Target, an Ig-like domain-containing protein from Gnathostomata: CSSLPYRSRLRQEDSPPRIVEHPSDLIVSKGEPATLNCKAEGRPAPTVEWYKDGERVETDRDNPRSHRMLLPSGSLFFLRIVHGRRSKPDDGSYVCVARNYLGEAVSHNASLEVASKYSFPPLLQVIGACGDH

Starting nanobody binder, numbered sequentially like the target: EVQLVESGGGLVQPGGSLRLSCAASGYTVSNSLNGWYRQAPGKGREFVAAIFSSGRTEYADSVKGRFTISRDNSKNTVYLQMNSLRAEDTAVYYCAALDLGTSARFYWGQGTQVTVSS

The two are predicted to dock like this:
Amino acid sequence: CSSLPYRSRLRQEDSPPRIVEHPSDLIVSKGEPATLNCKAEGRPAPTVEWYKDGERVETDRDNPRSHRMLLPSGSLFFLRIVHGRRSKPDDGSYVCVARNYLGEAVSHNASLEVASKYSFPPLLQVIGACGDH
Amino acid sequence: EVQLVESGGGLVQPGGSLRLSCAASGYTVSNSLNGWYRQAPGKGREFVAAIFSSGRTEYADSVKGRFTISRDNSKNTVYLQMNSLRAEDTAVYYCAALDLGTSARFYWGQGTQVTVSS
Repeated sequence: CSSLPYRSRLRQEDSPPRIVEHPSDLIVSKGEPATLNCKAEGRPAPTVEWYKDGERVETDRDNPRSHRMLLPSGSLFFLRIVHGRRSKPDDGSYVCVARNYLGEAVSHNASLEVASKYSFPPLLQVIGACGDH
Repeated sequence: EVQLVESGGGLVQPGGSLRLSCAASGYTVSNSLNGWYRQAPGKGREFVAAIFSSGRTEYADSVKGRFTISRDNSKNTVYLQMNSLRAEDTAVYYCAALDLGTSARFYWGQGTQVTVSS
């Protein structure tokens, strides 16, 4: 069949997803914020989902009251890290998966470990500018 | 460039009140997640309160009913009203913001000391 009855699309070629920023291992304290980075490229722009220990992670896209937010970049932000045997703890092994109609890309694993005995924040989740830093 | 400047900390008696302010620049408070975290001596930094772009608020269990987060969009400022203060509220309080753009950047203020002591 004709592949192009009329060109209503941009001239750029579509491409499968590629992870351009992978998450890194984190050690965090209970109650602190944390971010697992993930950025993906592709055409059309891929959708991102997160998996923890093989199970899909619930985020604010599923439940507006979730303490986990899926950011526009694809990163997973935790408002406060949850740890304890009577809660669904955030500790675990995480991957992000980027998908479009041409395929999927899976990130490296990143471990999130909660340090109940540490008294200082993890470096990776506080990297950012505050004023002229 | 994002800048967060806290003020309003100090020494207060148990049962007293303080209001912390966080003057923000480089982003629009109403379009971001803004929050307060605190760090007591020898402890990790812990979540206190957040206000989302929608206006929804969240609180740590230890402060519910005593603390109120709010914002003044015309002044691009976030507040934490702290009532019924207790010795265990003694900490450095940090204003924080999450950049909702394409990067996952989380910004911290320099902190303001709150000391609850008789």

All structures and binding outcomes here are computed predictions, not assay measurements.

## Variant 1

The starting design, the first baseline, takes F to I at position 52 and L to W at position 98. Predicted affinity is much lower. Binder F52 had grazed target M69 and L79, and binder L98 had rested against target L71 and F77. The variant cannot be placed reliably on the target, so contacts offer no explanation.

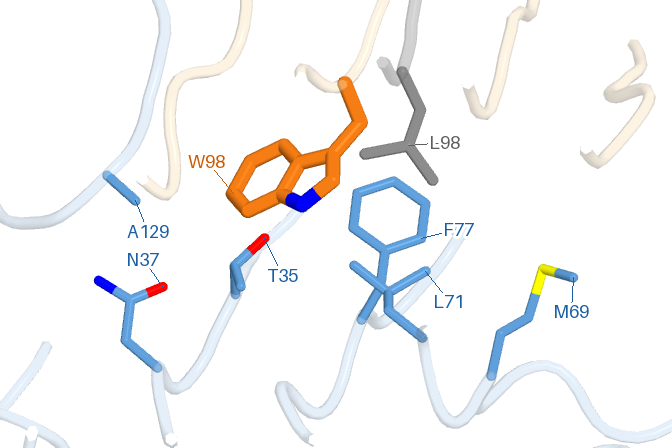
L to W at position 98 near target M69, L71 and F77, with the old side chain gray, the new one orange and target residues blue. Each close-up shows one of several predicted models, with close polar atoms joined by dashes; the text follows the consensus of the predictions, so the two can differ.

## Variant 2

With L to Y at position 33 and R to Y at position 105, the variant comes out behind in the prediction. In CDR1, Y33 meets target M69, whereas leucine met L79. In CDR3, Y105 reaches target G128 and A129, where arginine had no lasting partner. These new contacts do not explain the decline.

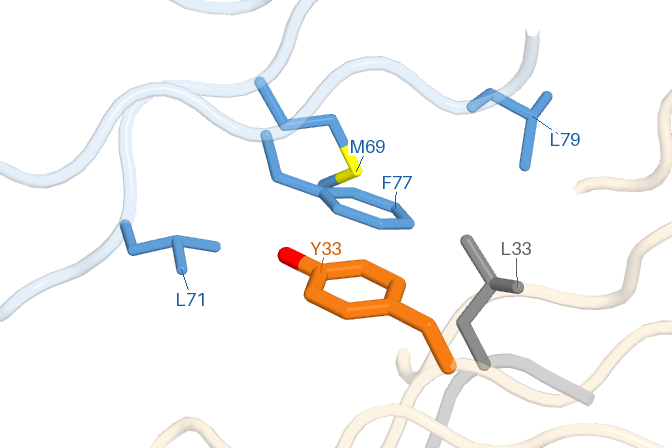
L to Y at position 33, with target M69 and L79.

## Variant 3

The substitutions are E to K at position 58, G to R at position 101 and S to R at position 103. This is a poorer predicted binder. In CDR2, K58 trades a salt bridge with target R65 for hydrogen bonds to the backbone of P64 and S66. Binder R103 pairs with target E21, while R101 finds no partner. The binder moves, and its F47 loses a backbone hydrogen bond to target G31. Positive charge at 58 may suit the nearby target arginines poorly.

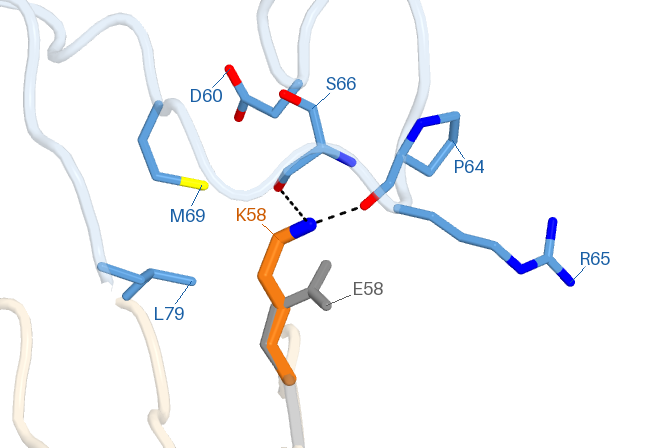
E to K at position 58 near target P64, R65 and S66, with the old binder overlaid on the new pose.

## Variant 4

A to P at position 50 and L to I at position 98 give much lower predicted affinity. Binder P50 keeps alanine's contact with target L79, while I98 holds target F77 but loses L71 as the pose changes. Proline may strain the binder's strand, or isoleucine's branching may fit badly; the two effects cannot be separated.

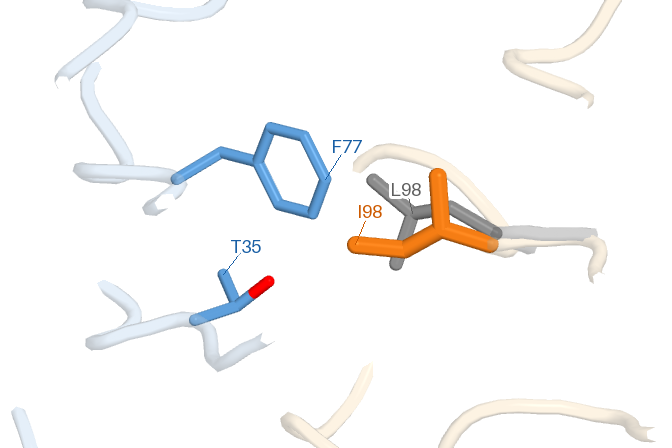
L to I at position 98 near target T35 and F77, with the old binder overlaid on the new pose.

## Variant 5

Combining A to D at position 50 with T to N at position 102 makes a poorer predicted binder. Binder D50 gains a salt bridge with target R80, but both it and binder F47 lose target L79. Position 102 stays unengaged. A charge beside this hydrophobic patch may cost more than the bridge returns.

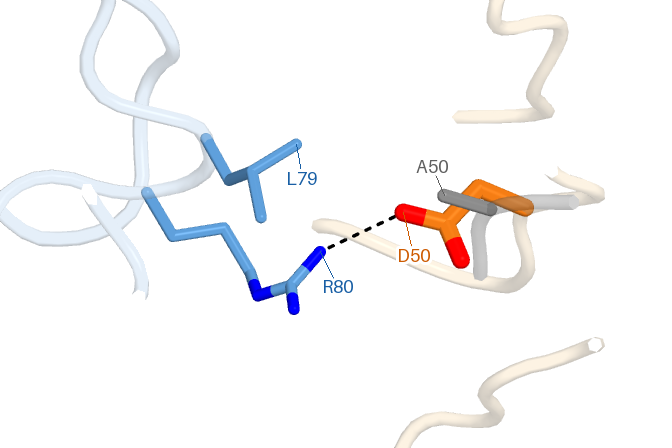
A to D at position 50, with target L79 and R80.

## Variant 6

After A to N at position 104 and F to S at position 106, predicted affinity is lower. Binder N104 hydrogen-bonds to target E21 and touches N37, where alanine only brushed L71. Binder S106 gives up phenylalanine's contacts with target P33 and F77, and the binder repositions. Serine is probably too small and polar to cover those rings.

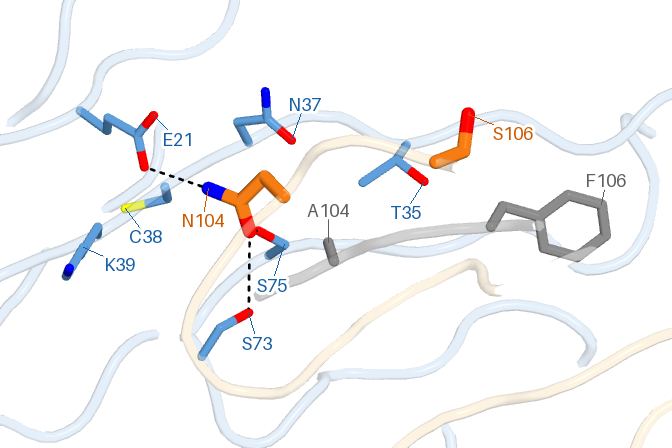
A to N at position 104 and F to S at position 106, with target E21, T35 and N37.

## Variant 7

Y to Q at position 59 and L to Y at position 98 put the variant behind in the prediction. Binder Q59 loses a faint contact with target R80, and Y98 keeps target L71 but not F77. Every replacement of L98 so far has come with a lower prediction, suggesting that leucine's shape fits here, though none was tested alone.

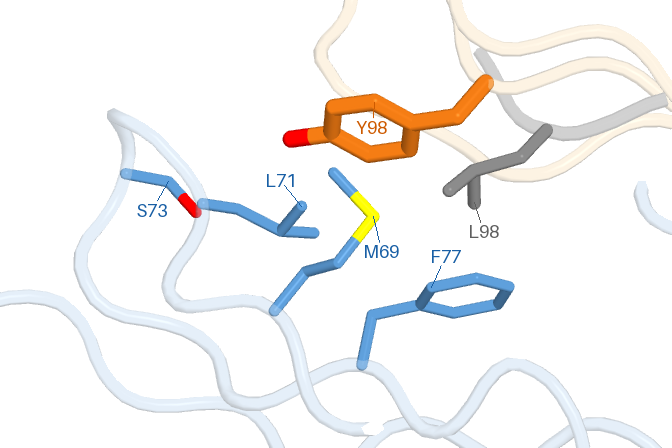
L to Y at position 98, with target L71 and F77.

## Variant 8

With G to A at position 101 and A to V at position 104, predicted affinity is essentially unchanged. Binder V104 sits more firmly against target L71, A101 stays unengaged, and binder R45 gains a salt bridge with target E32. The added contacts bring no clear benefit, and the starting design remains the baseline.

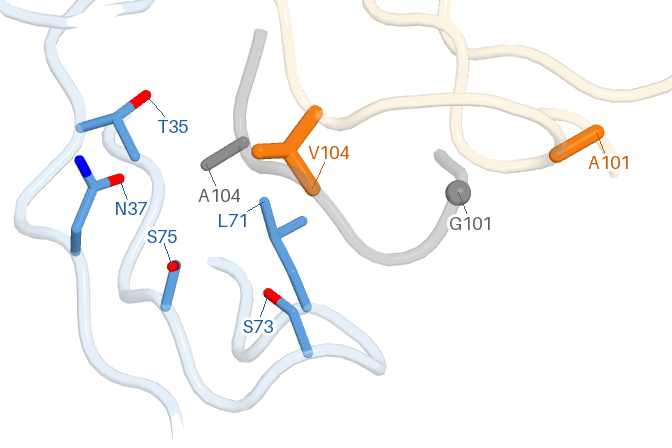
A to V at position 104 and G to A at position 101, with target T35, N37 and L71.

## Variant 9

E to D at position 58 and F to L at position 106 yield a better predicted binder, which becomes the baseline. In an adjusted pose, the shorter D58 switches its salt bridge from target R65 to R80 and still touches L79. Binder L106 preserves the contacts with target P33 and F77, so an aromatic ring seems unnecessary there. Either substitution could account for the gain.

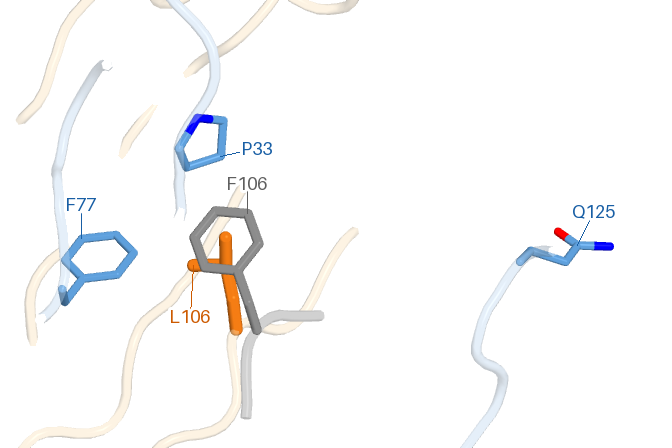
F to L at position 106, with target P33 and F77.

## Variant 10

The variant with L to Y at position 100 and R to G at position 105 comes out ahead in the prediction, and both substitutions carry forward. Binder L100 only skimmed target M69, L71 and P72; Y100 lies against R61 and P72 and hydrogen-bonds to the backbone of L70. Binder G105 grazes target P72 and may let CDR3 settle closer. These gains apparently outweigh packing lost at binder positions 50, 98 and 106.

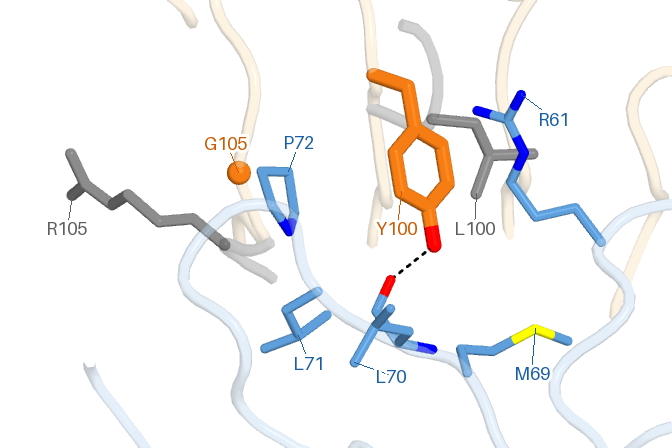
L to Y at position 100 and R to G at position 105 near target R61, L70 and P72, with the old binder overlaid on the new pose.

## Variant 11

Predicted affinity is lower with L to I at position 33 and S to D at position 103. Binder I33 retains target M69 but loses L79, and D103, like serine, makes no stable contact. As the pose moves, binder Y100 loses target R61 and its bond to L70, which may explain the drop.

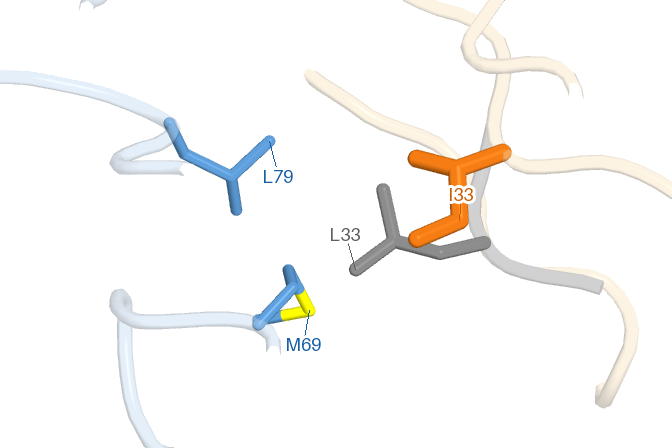
L to I at position 33, with target M69 and L79.

## Variant 12

L to G at position 33 and Y to F at position 100 leave the variant far behind in the prediction. Binder G33 has no side chain to reach target M69 and L79. Binder F100, lacking the hydroxyl, keeps none of tyrosine's contacts, and L98 loses target M69 and L71. Weakening both CDR1 and CDR3 probably unsettles the interface.

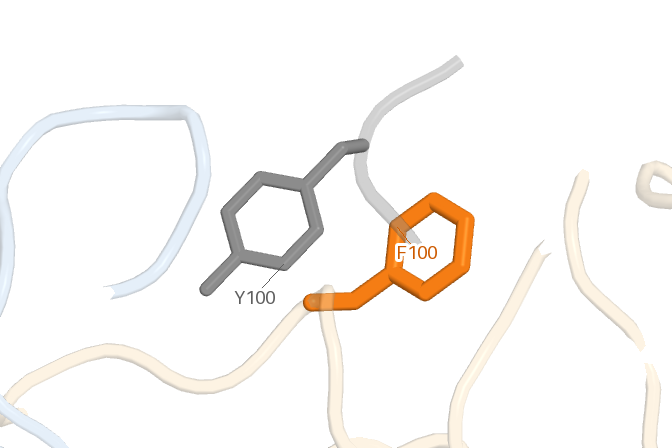
Y to F at position 100, with the old binder overlaid on the new pose and no target residue close enough to draw.

## Variant 13

R to F at position 56 and D to E at position 58 come out about level in the prediction, so the baseline stays. Binder F56 rests on target P64 as arginine did, and E58 keeps the salt bridge to target R80. Either acid can evidently reach that partner in this pose.

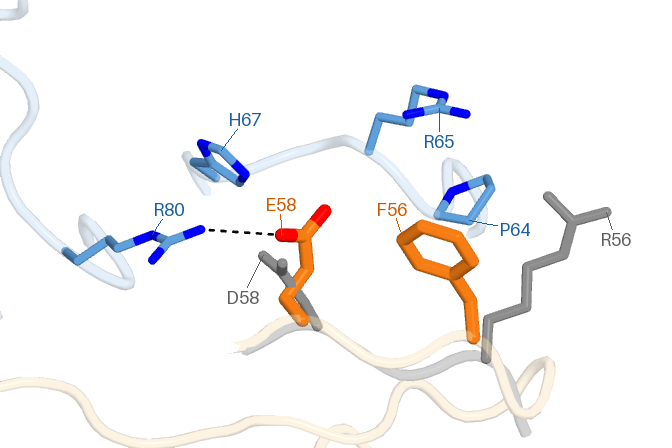
R to F at position 56 and D to E at position 58, with target P64, R65 and R80.

## Variant 14

This variant carries L to I at position 33, T to S at position 102 and A to E at position 104. Predicted affinity is higher, making it the baseline. Binder I33 again keeps only target M69, but binder F52 now covers L79. Binder S102 and E104 only brush target P72, E104 more loosely than alanine did, while Y100 moves from target R61 to D60 and hydrogen-bonds to it. The benefit may be indirect. Since I33 also appeared in variant 11, it does not ensure a gain.

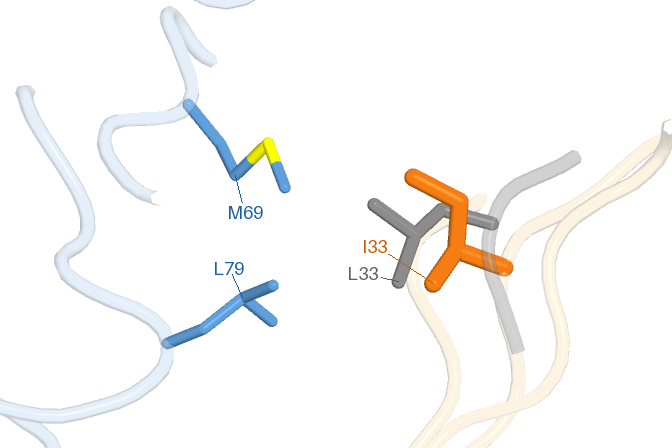
L to I at position 33, with target M69 and L79.

## Variant 15

D to E at position 58 and Y to L at position 100 make a much poorer predicted binder. Binder E58 loses the bridge to target R80 and merely grazes R65. Binder L100 cannot hydrogen-bond to target D60 through its side chain and only skims L71 and P72. Glutamate was tolerated in variant 13, which points toward the missing tyrosine, although both losses may matter.

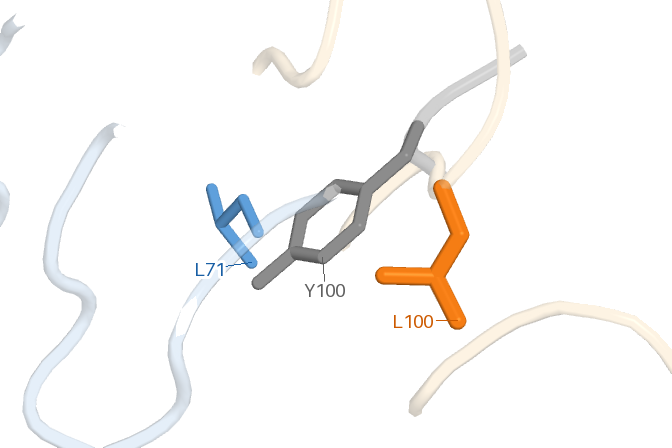
Y to L at position 100 near target L71, with the old binder overlaid on the new pose.

## Variant 16

With R to Q at position 56, Y to L at position 100 and E to P at position 104, predicted affinity is lower. Binder Q56 touches target P64 but loses arginine's hydrogen bond to its backbone. Binder L100 and P104 both lean on target P72, yet the bond to D60 is gone. Nonpolar contact seems an incomplete replacement for these hydrogen bonds.

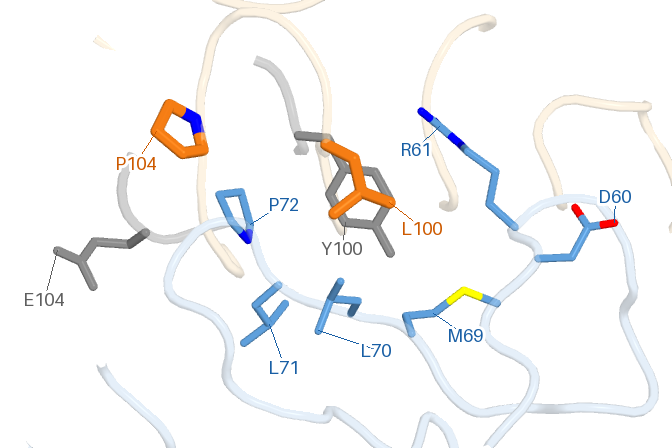
Y to L at position 100 and E to P at position 104, with target D60, R61 and P72.

## Variant 17

R to N at position 56, Y to F at position 59 and G to K at position 105 come out well behind in the prediction. Binder N56 loses target P64 and R65, F59 loses a backbone hydrogen bond to target R80, and K105 loses glycine's light contact with target L71 and P72. The binder shifts and Y100 leaves target D60, so the cost is probably spread across CDR2 and CDR3.

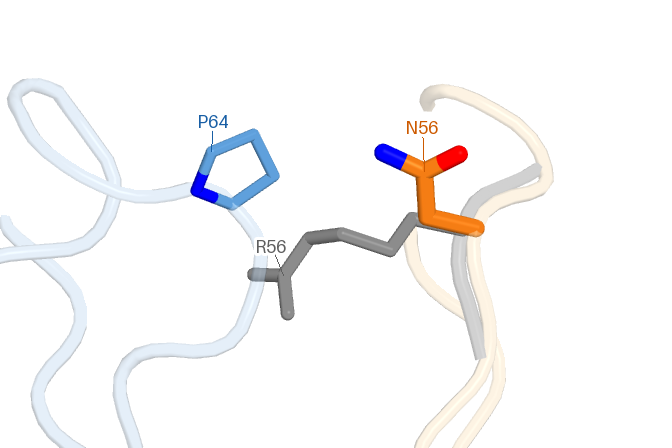
R to N at position 56 near target P64, with the old binder overlaid on the new pose.

## The resulting design

Variant 14 is the overall best, with a confidently modelled interface and much higher predicted affinity than the start. It carries I33, D58, Y100, S102, E104, G105 and L106.

Sequence: EVQLVESGGGLVQPGGSLRLSCAASGYTVSNSINGWYRQAPGKGREFVAAIFSSGRTDYADSVKGRFTISRDNSKNTVYLQMNSLRAEDTAVYYCAALDYGSSEGLYWGQGTQVTVSS

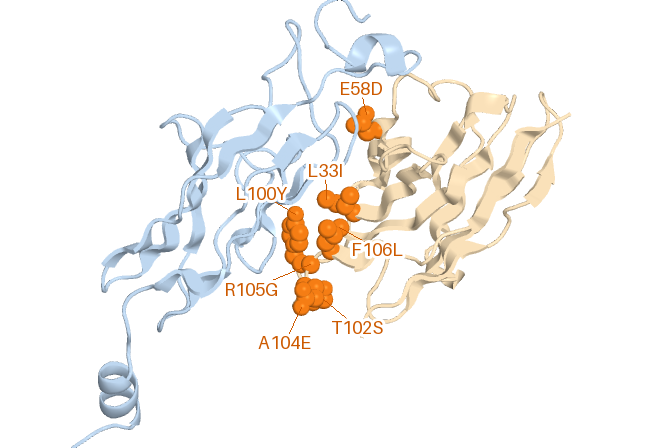
The final complex, with the target pale blue, the binder pale orange and side chains that differ from the start as orange spheres.

## What the predictions favor

The predictions favor hydrophobic cover for target P33, M69, L71, F77 and L79. The binder supplies it with leucine or isoleucine at 33, leucines at 98 and 106, and aromatic Y37, F52 and W108. Framework Y37 and F47 also hydrogen-bond to the backbone of target L79 and G31, respectively.

Around this patch, they favor tyrosine at binder position 100, against target D60, L71 and P72, and an acid at 58 paired with target R80, whose other partner is the backbone of binder Y59. Arginine or phenylalanine at binder position 56 can meet target P64, and glycine at 105 accompanies one of the gains.

They disfavor replacing binder Y100 or L98, shrinking 33 to glycine or 106 to serine, reversing the charge at 58, and putting proline or aspartate at 50. New contacts toward target E21 do not make up for losses in the main patch. Because substitutions always came in groups, each preference remains an inference.